# Fitting a Minibinder to a Helical Site on a Vagococcus Regulator

A protein surface that mixes greasy and charged side chains asks two things of a binder: it must cover the hydrocarbon closely, and it must avoid burying polar groups without partners. The target here, a post-transcriptional regulator from Vagococcus (possibly a single domain of it), offered such a surface, mostly helical and edged by a loop. All structures and binding effects below were computed, and none was measured.

Target sequence: MREEFNWREKLKLNRKVKQKCKSFHENGYKTVKETDLWGYLLDYRWPRLESLTINEKIKDISVVTFNEFFDYQRIKAQTKAPNLFDWENMEDLL

Starting 80-residue minibinder: SLRRAQREADRAIRRARRLIRRLERLLRRRGPSRRIEEMIDTLKFLIRYAEIVRDPPPPLEDAIRLLNQSYDAVEAALRQ

This is the structural model for those sequences.
């Protein structure tokens, strides 16, 4: 379940995510989307940290590296693909 | 070469997008299916991974391999 933010918090966090995304684009990773970064932050990075205040989250976004983000993307891709080999629910396809 | 791998990634992505559309049509005909929705979500994420690594020097070949293997598995399941 993803954390929710009020509108002022969303504005501050969105600005930082946009800045991080631009940073990735400037370093050659031009296809990264803000939604990819949001998925990483909300579904992986922040749940694995102790509860962060909004200011700590803002600082945390600025220190995300591409390698950290990419490792998440790679590991999730490698984990999700094998799950397709479990066909116990084949009835759903028929 | 990098350009060859990029062309292969583009082909794999296009093929996977077509399969997603077929799966979405199947959902409309058959109604909700957890397994079909999981297949769609997985293919969508694998497309994102391939698009993210398409240009930088990371393991594009792994992304292509995972996407094609998943495509083949879904196709095989649909034939049964």
């Amino acid at each position: 379940m993803r954390e929710e933010f009020n509108w002022r918090e969303k504005l501050k966090l969105n600005r930082k995510v946009k800045q991080k995304c631009k940073s990735f684009h400037e370093n050659g990773y031009k296809t990264v989307k803000e939604t990819d970064l949001w998925g990483y932050l909300l579904d992986y990075r922040w749940p694995r940290l102790e509860s962060l205040t909004i200011n700590e989250k803002i600082k945390d976004i600025s220190v995300v590296t591409f390698n950290e983000f990419f490792d998440y993307q790679r590991i999730k891709a490698q984990t999700k693909a094998p799950n397709l080999f479990d066909w116990e629910n084949m009835e759903d396809l028929l | 070469s990098l350009r060859r791998a990029q062309r292969e990634a583009d082909r794999a992505i296009r093929r996977a997008r077509r399969l997603i559309r077929r799966l979405e049509r199947l959902l409309r005909r058959r109604g909700p299916s957890r397994r079909i929705e999981e297949m769609i979500d997985t293919l969508k994420f694998l497309i994102r991974y391939a698009e993210i690594v398409r240009d930088p020097p990371p393991p594009l070949e792994d992304a292509i391999r995972l996407l094609n293997q998943s495509y083949d598995a879904v196709e095989a399941a649909l034939r049964q």

The starting design met the target mainly through its second helix, with help from its third. Each candidate was made from the current lead, the best design up to that point, and compared with it. Mutations always refer to the binder.

## 1. E61A

E61A left predicted binding essentially unchanged. Neither glutamate nor alanine at this third-helix position made a steady contact with the target, so the lost charge apparently mattered little. The starting design remained the lead.

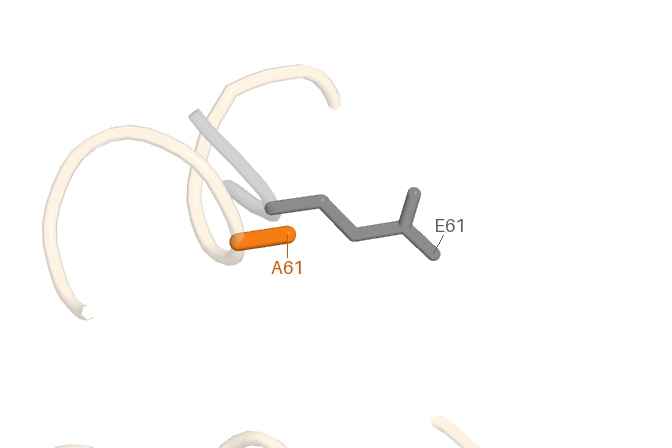
Close-up of E61A, with the old side chain gray and the new one orange; target residues, blue in these close-ups, are too distant to appear here. Only one of the repeated predictions is pictured each time, with dashes for its possible hydrogen bonds; the text counts only contacts that most of the models share.

## 2. R48H and L66A

With R48H and L66A, computed binding went down. In the second helix, R48 had formed a salt bridge with target D36 and a hydrogen bond to the backbone of target T31, despite lying against the like-charged K33. In the third, L66 had rested on target A77 and Q78.

Histidine is shorter than arginine and mostly neutral, while alanine lacks leucine's bulk. Either loss could have mattered, but the candidate could not be placed reliably on the target. It was dropped.

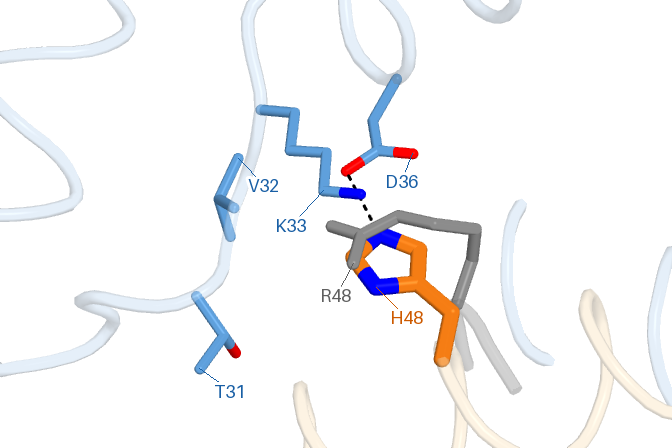
R48H with target T31, V32, K33 and D36.

## 3. S33T

The S33T candidate ranked about level with the lead and was not kept. This loop serine had only grazed target D92, and threonine found no lasting partner, suggesting a peripheral position.

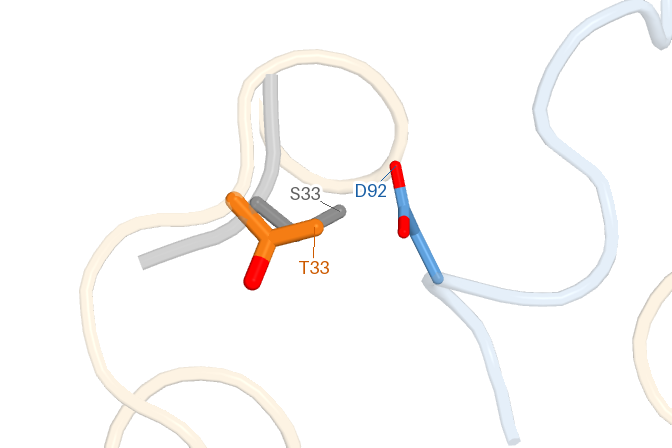
S33T with target D92.

## 4. P59A

P59A improved predicted binding and became the current lead. Proline, near the start of the third helix, had made no steady target contact, whereas alanine touched target F70. A methyl group suits an aromatic surface, and removing the proline ring may also have let the backbone settle closer.

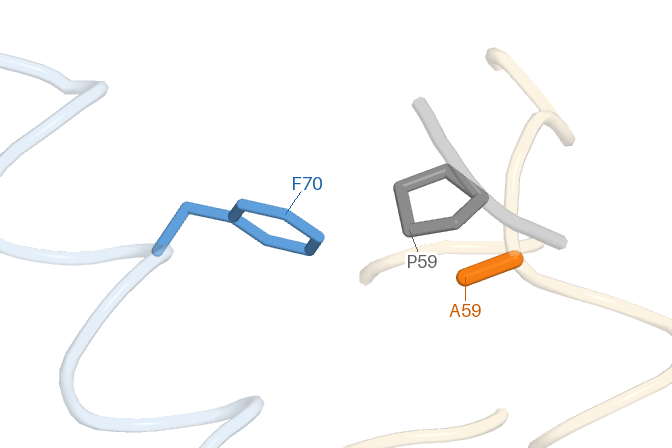
P59A with target F70.

## 5. Q69M

Q69M made no appreciable difference to computed binding. Glutamine and methionine both lay against target F85 from the third helix. Elsewhere, binder R35 left target D92 and gained hydrogen bonds to the backbone of N83 and L84. These changes brought no net benefit, and the lead stood.

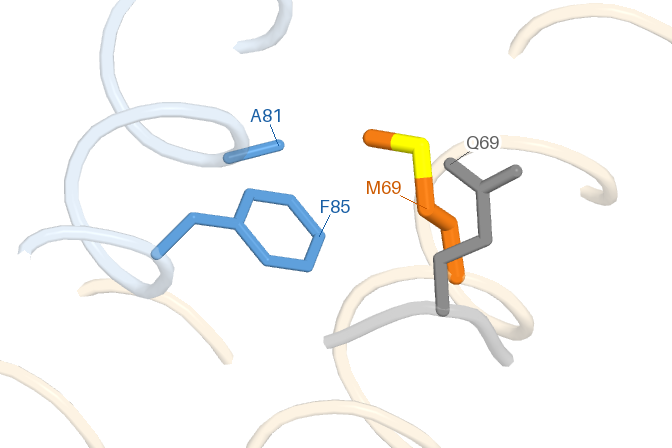
Q69M with target A81 and F85.

## 6. T42F and Q80I

The candidate carrying T42F and Q80I was predicted to bind more weakly. T42, in the second helix, had fitted against target K80 and L84, while the binder's terminal Q80 had just brushed target M90. A phenyl ring may have been too large for the threonine's space, but no dependable model of the complex emerged and neither mutation was tested alone. Both were discarded.

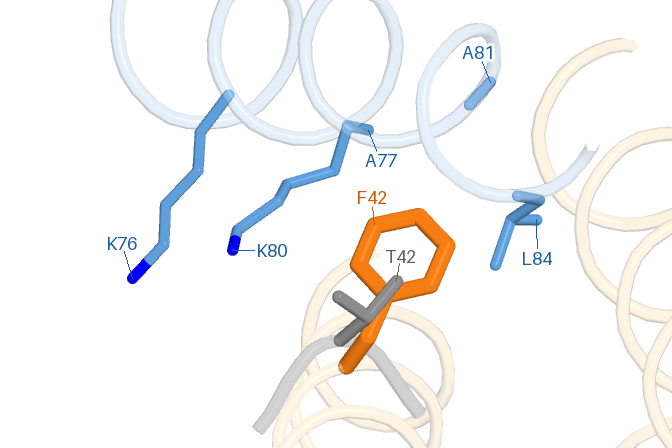
T42F with target K76, A77, K80, A81 and L84.

## 7. L66N

L66N reduced predicted binding and was rejected. Leucine had covered target A77 and Q78; with asparagine, the binder's placement became uncertain. An amide needs hydrogen-bond partners, which an alanine side chain cannot supply. Together with the earlier candidate containing L66A, this suggested a need for substantial nonpolar bulk here.

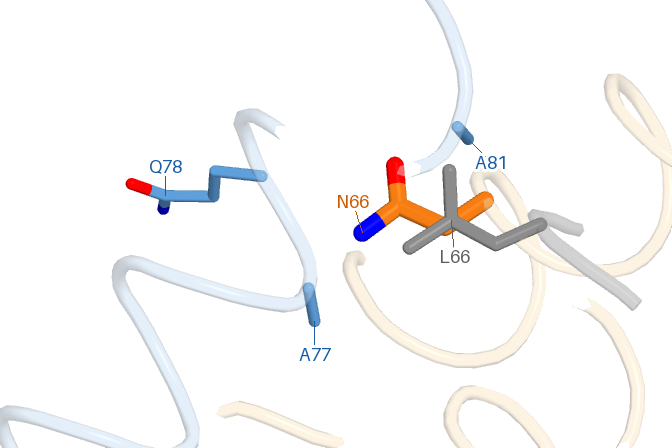
L66N with target A77, Q78 and A81.

## 8. F45W and Q69S

Combining F45W with Q69S lowered computed binding. F45, in the second helix, had nestled among target Q73, K76, A77 and K80, where the hydrocarbon stems of long polar side chains can cradle a ring. Binder Q69 had touched target F85.

Tryptophan may have crowded its site, or serine may have been too short. Without a trustworthy bound structure the cause stayed open, and the lead was retained.

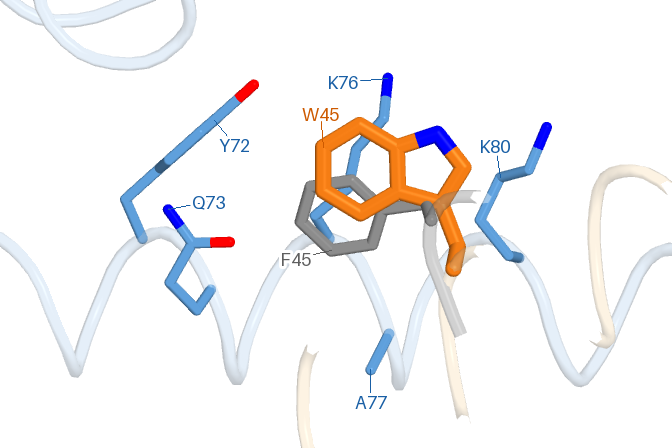
F45W with target Y72, Q73, K76, A77 and K80.

## 9. I36V and Y49E

I36V with Y49E ranked far worse. Both positions lay in the second helix, but I36 had merely skimmed target L93, whereas Y49 had spread across target F70, Q73, R74 and A77. Exchanging that broad ring for a carboxylate was the likelier problem, even with the target's positive R74 nearby. The pair could not be separated, however, and gave no reliable binding geometry. Neither was kept.

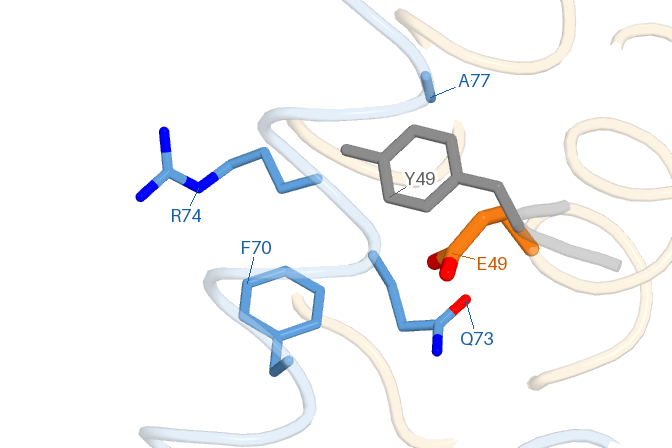
Y49E, laid onto the earlier design's pose, with target F70, Q73, R74 and A77.

## 10. P56M

Computed binding rose sharply with P56M, which joined P59A in the lead. In the loop between the second and third helices, proline had leaned on target Y29. Methionine reached target F66 and F70 instead, while binder Y49 lost its contact with F70. A flexible, sulfur-containing side chain adapts well to aromatic rings, so better coverage of this hydrophobic patch plausibly explained the gain.

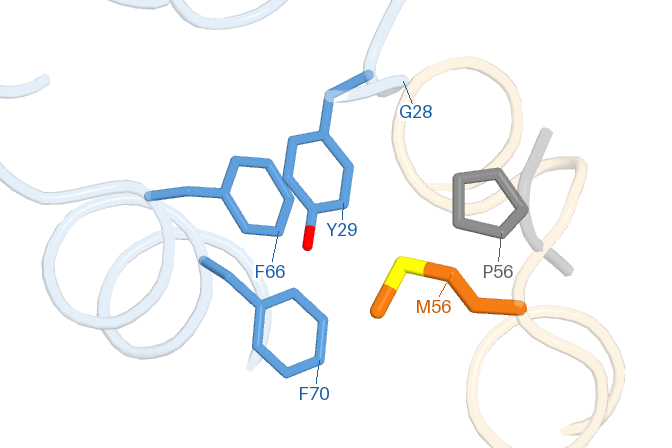
P56M with target G28, Y29, F66 and F70.

## 11. R48E

R48E greatly reduced predicted binding. The arginine's salt bridge to target D36 and hydrogen bond to T31 disappeared, and glutamate put a negative charge beside D36. Repulsion probably compounded the lost attraction.

The interface also shifted. Binder residues 54 to 56 gained contacts along target Y29 to T31, but binder F45, A59 and D62 lost theirs with target Q73, F70 and Q78, respectively. The lead kept its arginine.

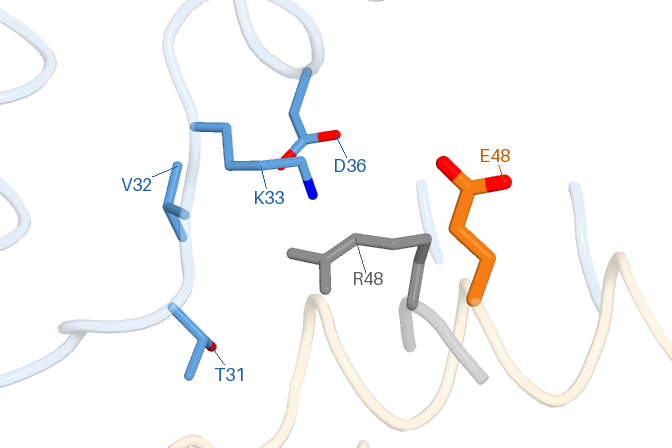
R48E with target T31, V32, K33 and D36.

## 12. Y49L

The Y49L candidate was predicted to bind much more weakly and was set aside. Tyrosine had contacted target Q73, R74 and A77, but leucine yielded no convincing complex. Since a nonpolar replacement fared poorly, as had the candidate containing glutamate, greasiness alone seemed insufficient. The site probably favored tyrosine's reach and flat ring.

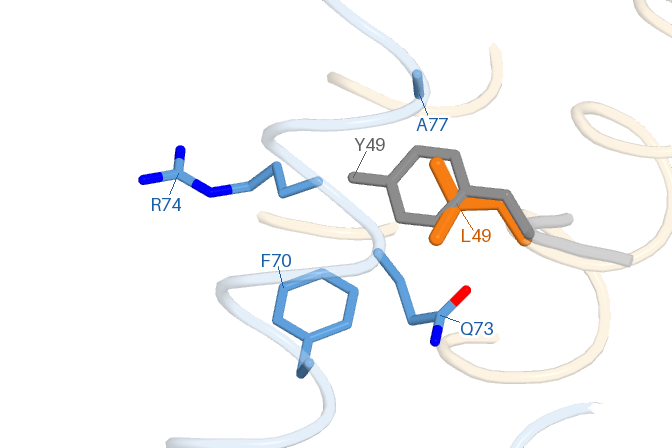
Y49L with target F70, Q73, R74 and A77.

## 13. R35E and L46F

Together, R35E and L46F sent computed binding steeply down. In the second helix, R35 had lain against target W87, whereas glutamate only brushed M90. L46 had touched target A77, and phenylalanine extended to K80 and A81 as well.

Although new contacts appeared around target W87, M90 and L93, binder F45, D62 and L66 lost theirs with target Q73, Q78 and A77, respectively. The larger ring may have pried at the interface, but the charge reversal could also have been responsible. The lead was unchanged.

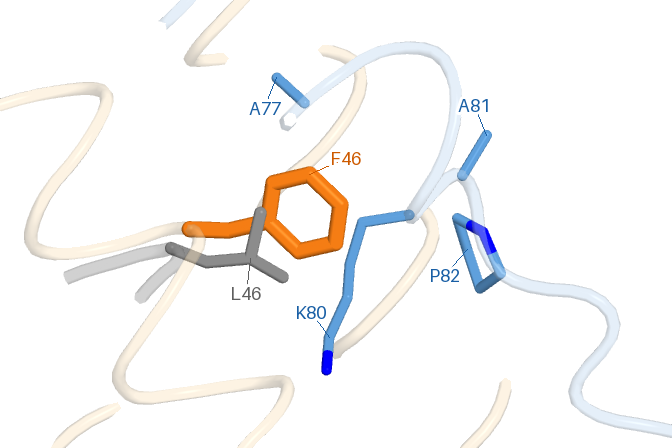
L46F with target A77, K80, A81 and P82.

## 14. Q6R

Predicted binding held steady with Q6R. This first-helix position had no stable target contact before or after. A new contact elsewhere, between binder A77 and target L93, brought no evident advantage, and the mutation was not adopted.

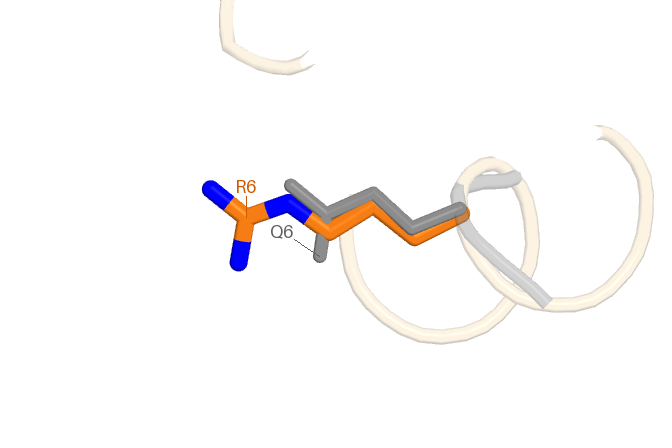
Q6R, with no target residue close enough to be drawn.

## 15. T42D and R48S

T42D with R48S ranked far below the lead and was discarded. Aspartate kept the threonine's contacts with target K80 and L84 and added a salt bridge to K80. Serine formed a hydrogen bond to target D36 but lost the arginine's salt bridge and its bond to T31.

Binder E51 also gained a salt bridge to target K33, while binder I52 and L66 lost contact with target Q73 and A81, respectively. New ion pairs thus did not guarantee a better design. Losing R48 was a plausible cause, though aspartate beside the nonpolar L84 may have contributed.

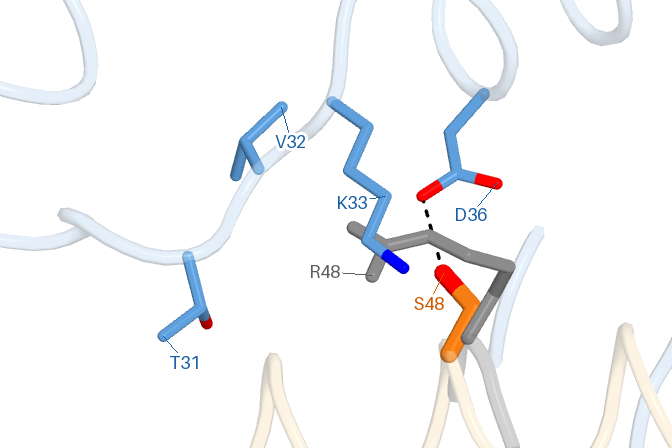
R48S with target T31, V32, K33 and D36.

## 16. V53S and Q69M

V53S with Q69M improved predicted binding and became the lead. At the end of the second helix, serine largely gave up valine's contact with target F70. Binder Y49 regained that ring, and binder I52 reached target F66 and F70 while losing its backbone hydrogen bond to T31. Methionine lay against target A81 and P82, where glutamine had only grazed F85.

The smaller serine may have made room for its neighbors. Q69M alone had been neutral, but in an earlier lead, so the gain could not be assigned to either mutation.

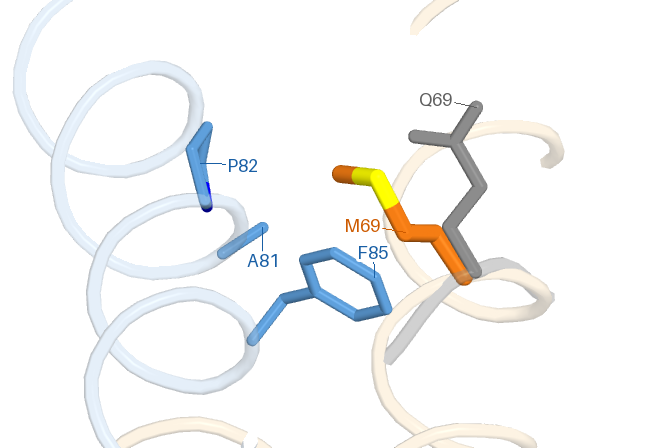
Q69M with target A81, P82 and F85.

## The resulting design

The best design carried V53S, P56M, P59A and Q69M. It ranked far better than the start, and its interface was modelled with confidence.

Final sequence: SLRRAQREADRAIRRARRLIRRLERLLRRRGPSRRIEEMIDTLKFLIRYAEISRDMPPALEDAIRLLNMSYDAVEAALRQ

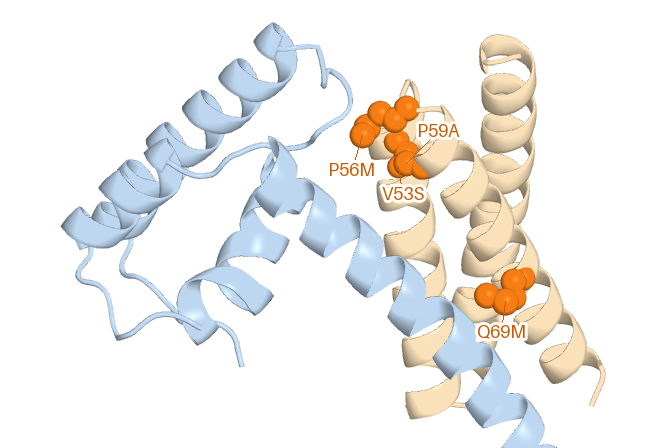
The whole final complex, with the target pale blue, the binder pale orange and side chains that differ from the start as orange spheres.

## What this target wants from a binder

The predictions favored nonpolar coverage of target F66 and F70, supplied by binder I52, M56 and A59, with methionine at 56 giving the largest single-mutation gain. Along the target's helix, they favored tyrosine at binder position 49 and leucine at 66. At the loop edge, they favored arginine at 48, long and positive enough to engage both target D36 and the T31 backbone.

Binder T42, F45 and L46 filled out the interface, and candidates that enlarged them ranked worse, although each carried another mutation. Serine at 53 and methionine at 69 were favored as a pair. Binder D41 and D62 supplied polar links to target K80 and Q78, but were never varied.

The predictions argued against a negative charge at binder position 48, loss of the ring at 49 and a polar amide at 66. The mutations tried at positions 6, 33 and 61, away from the main contacts, offered no computed benefit.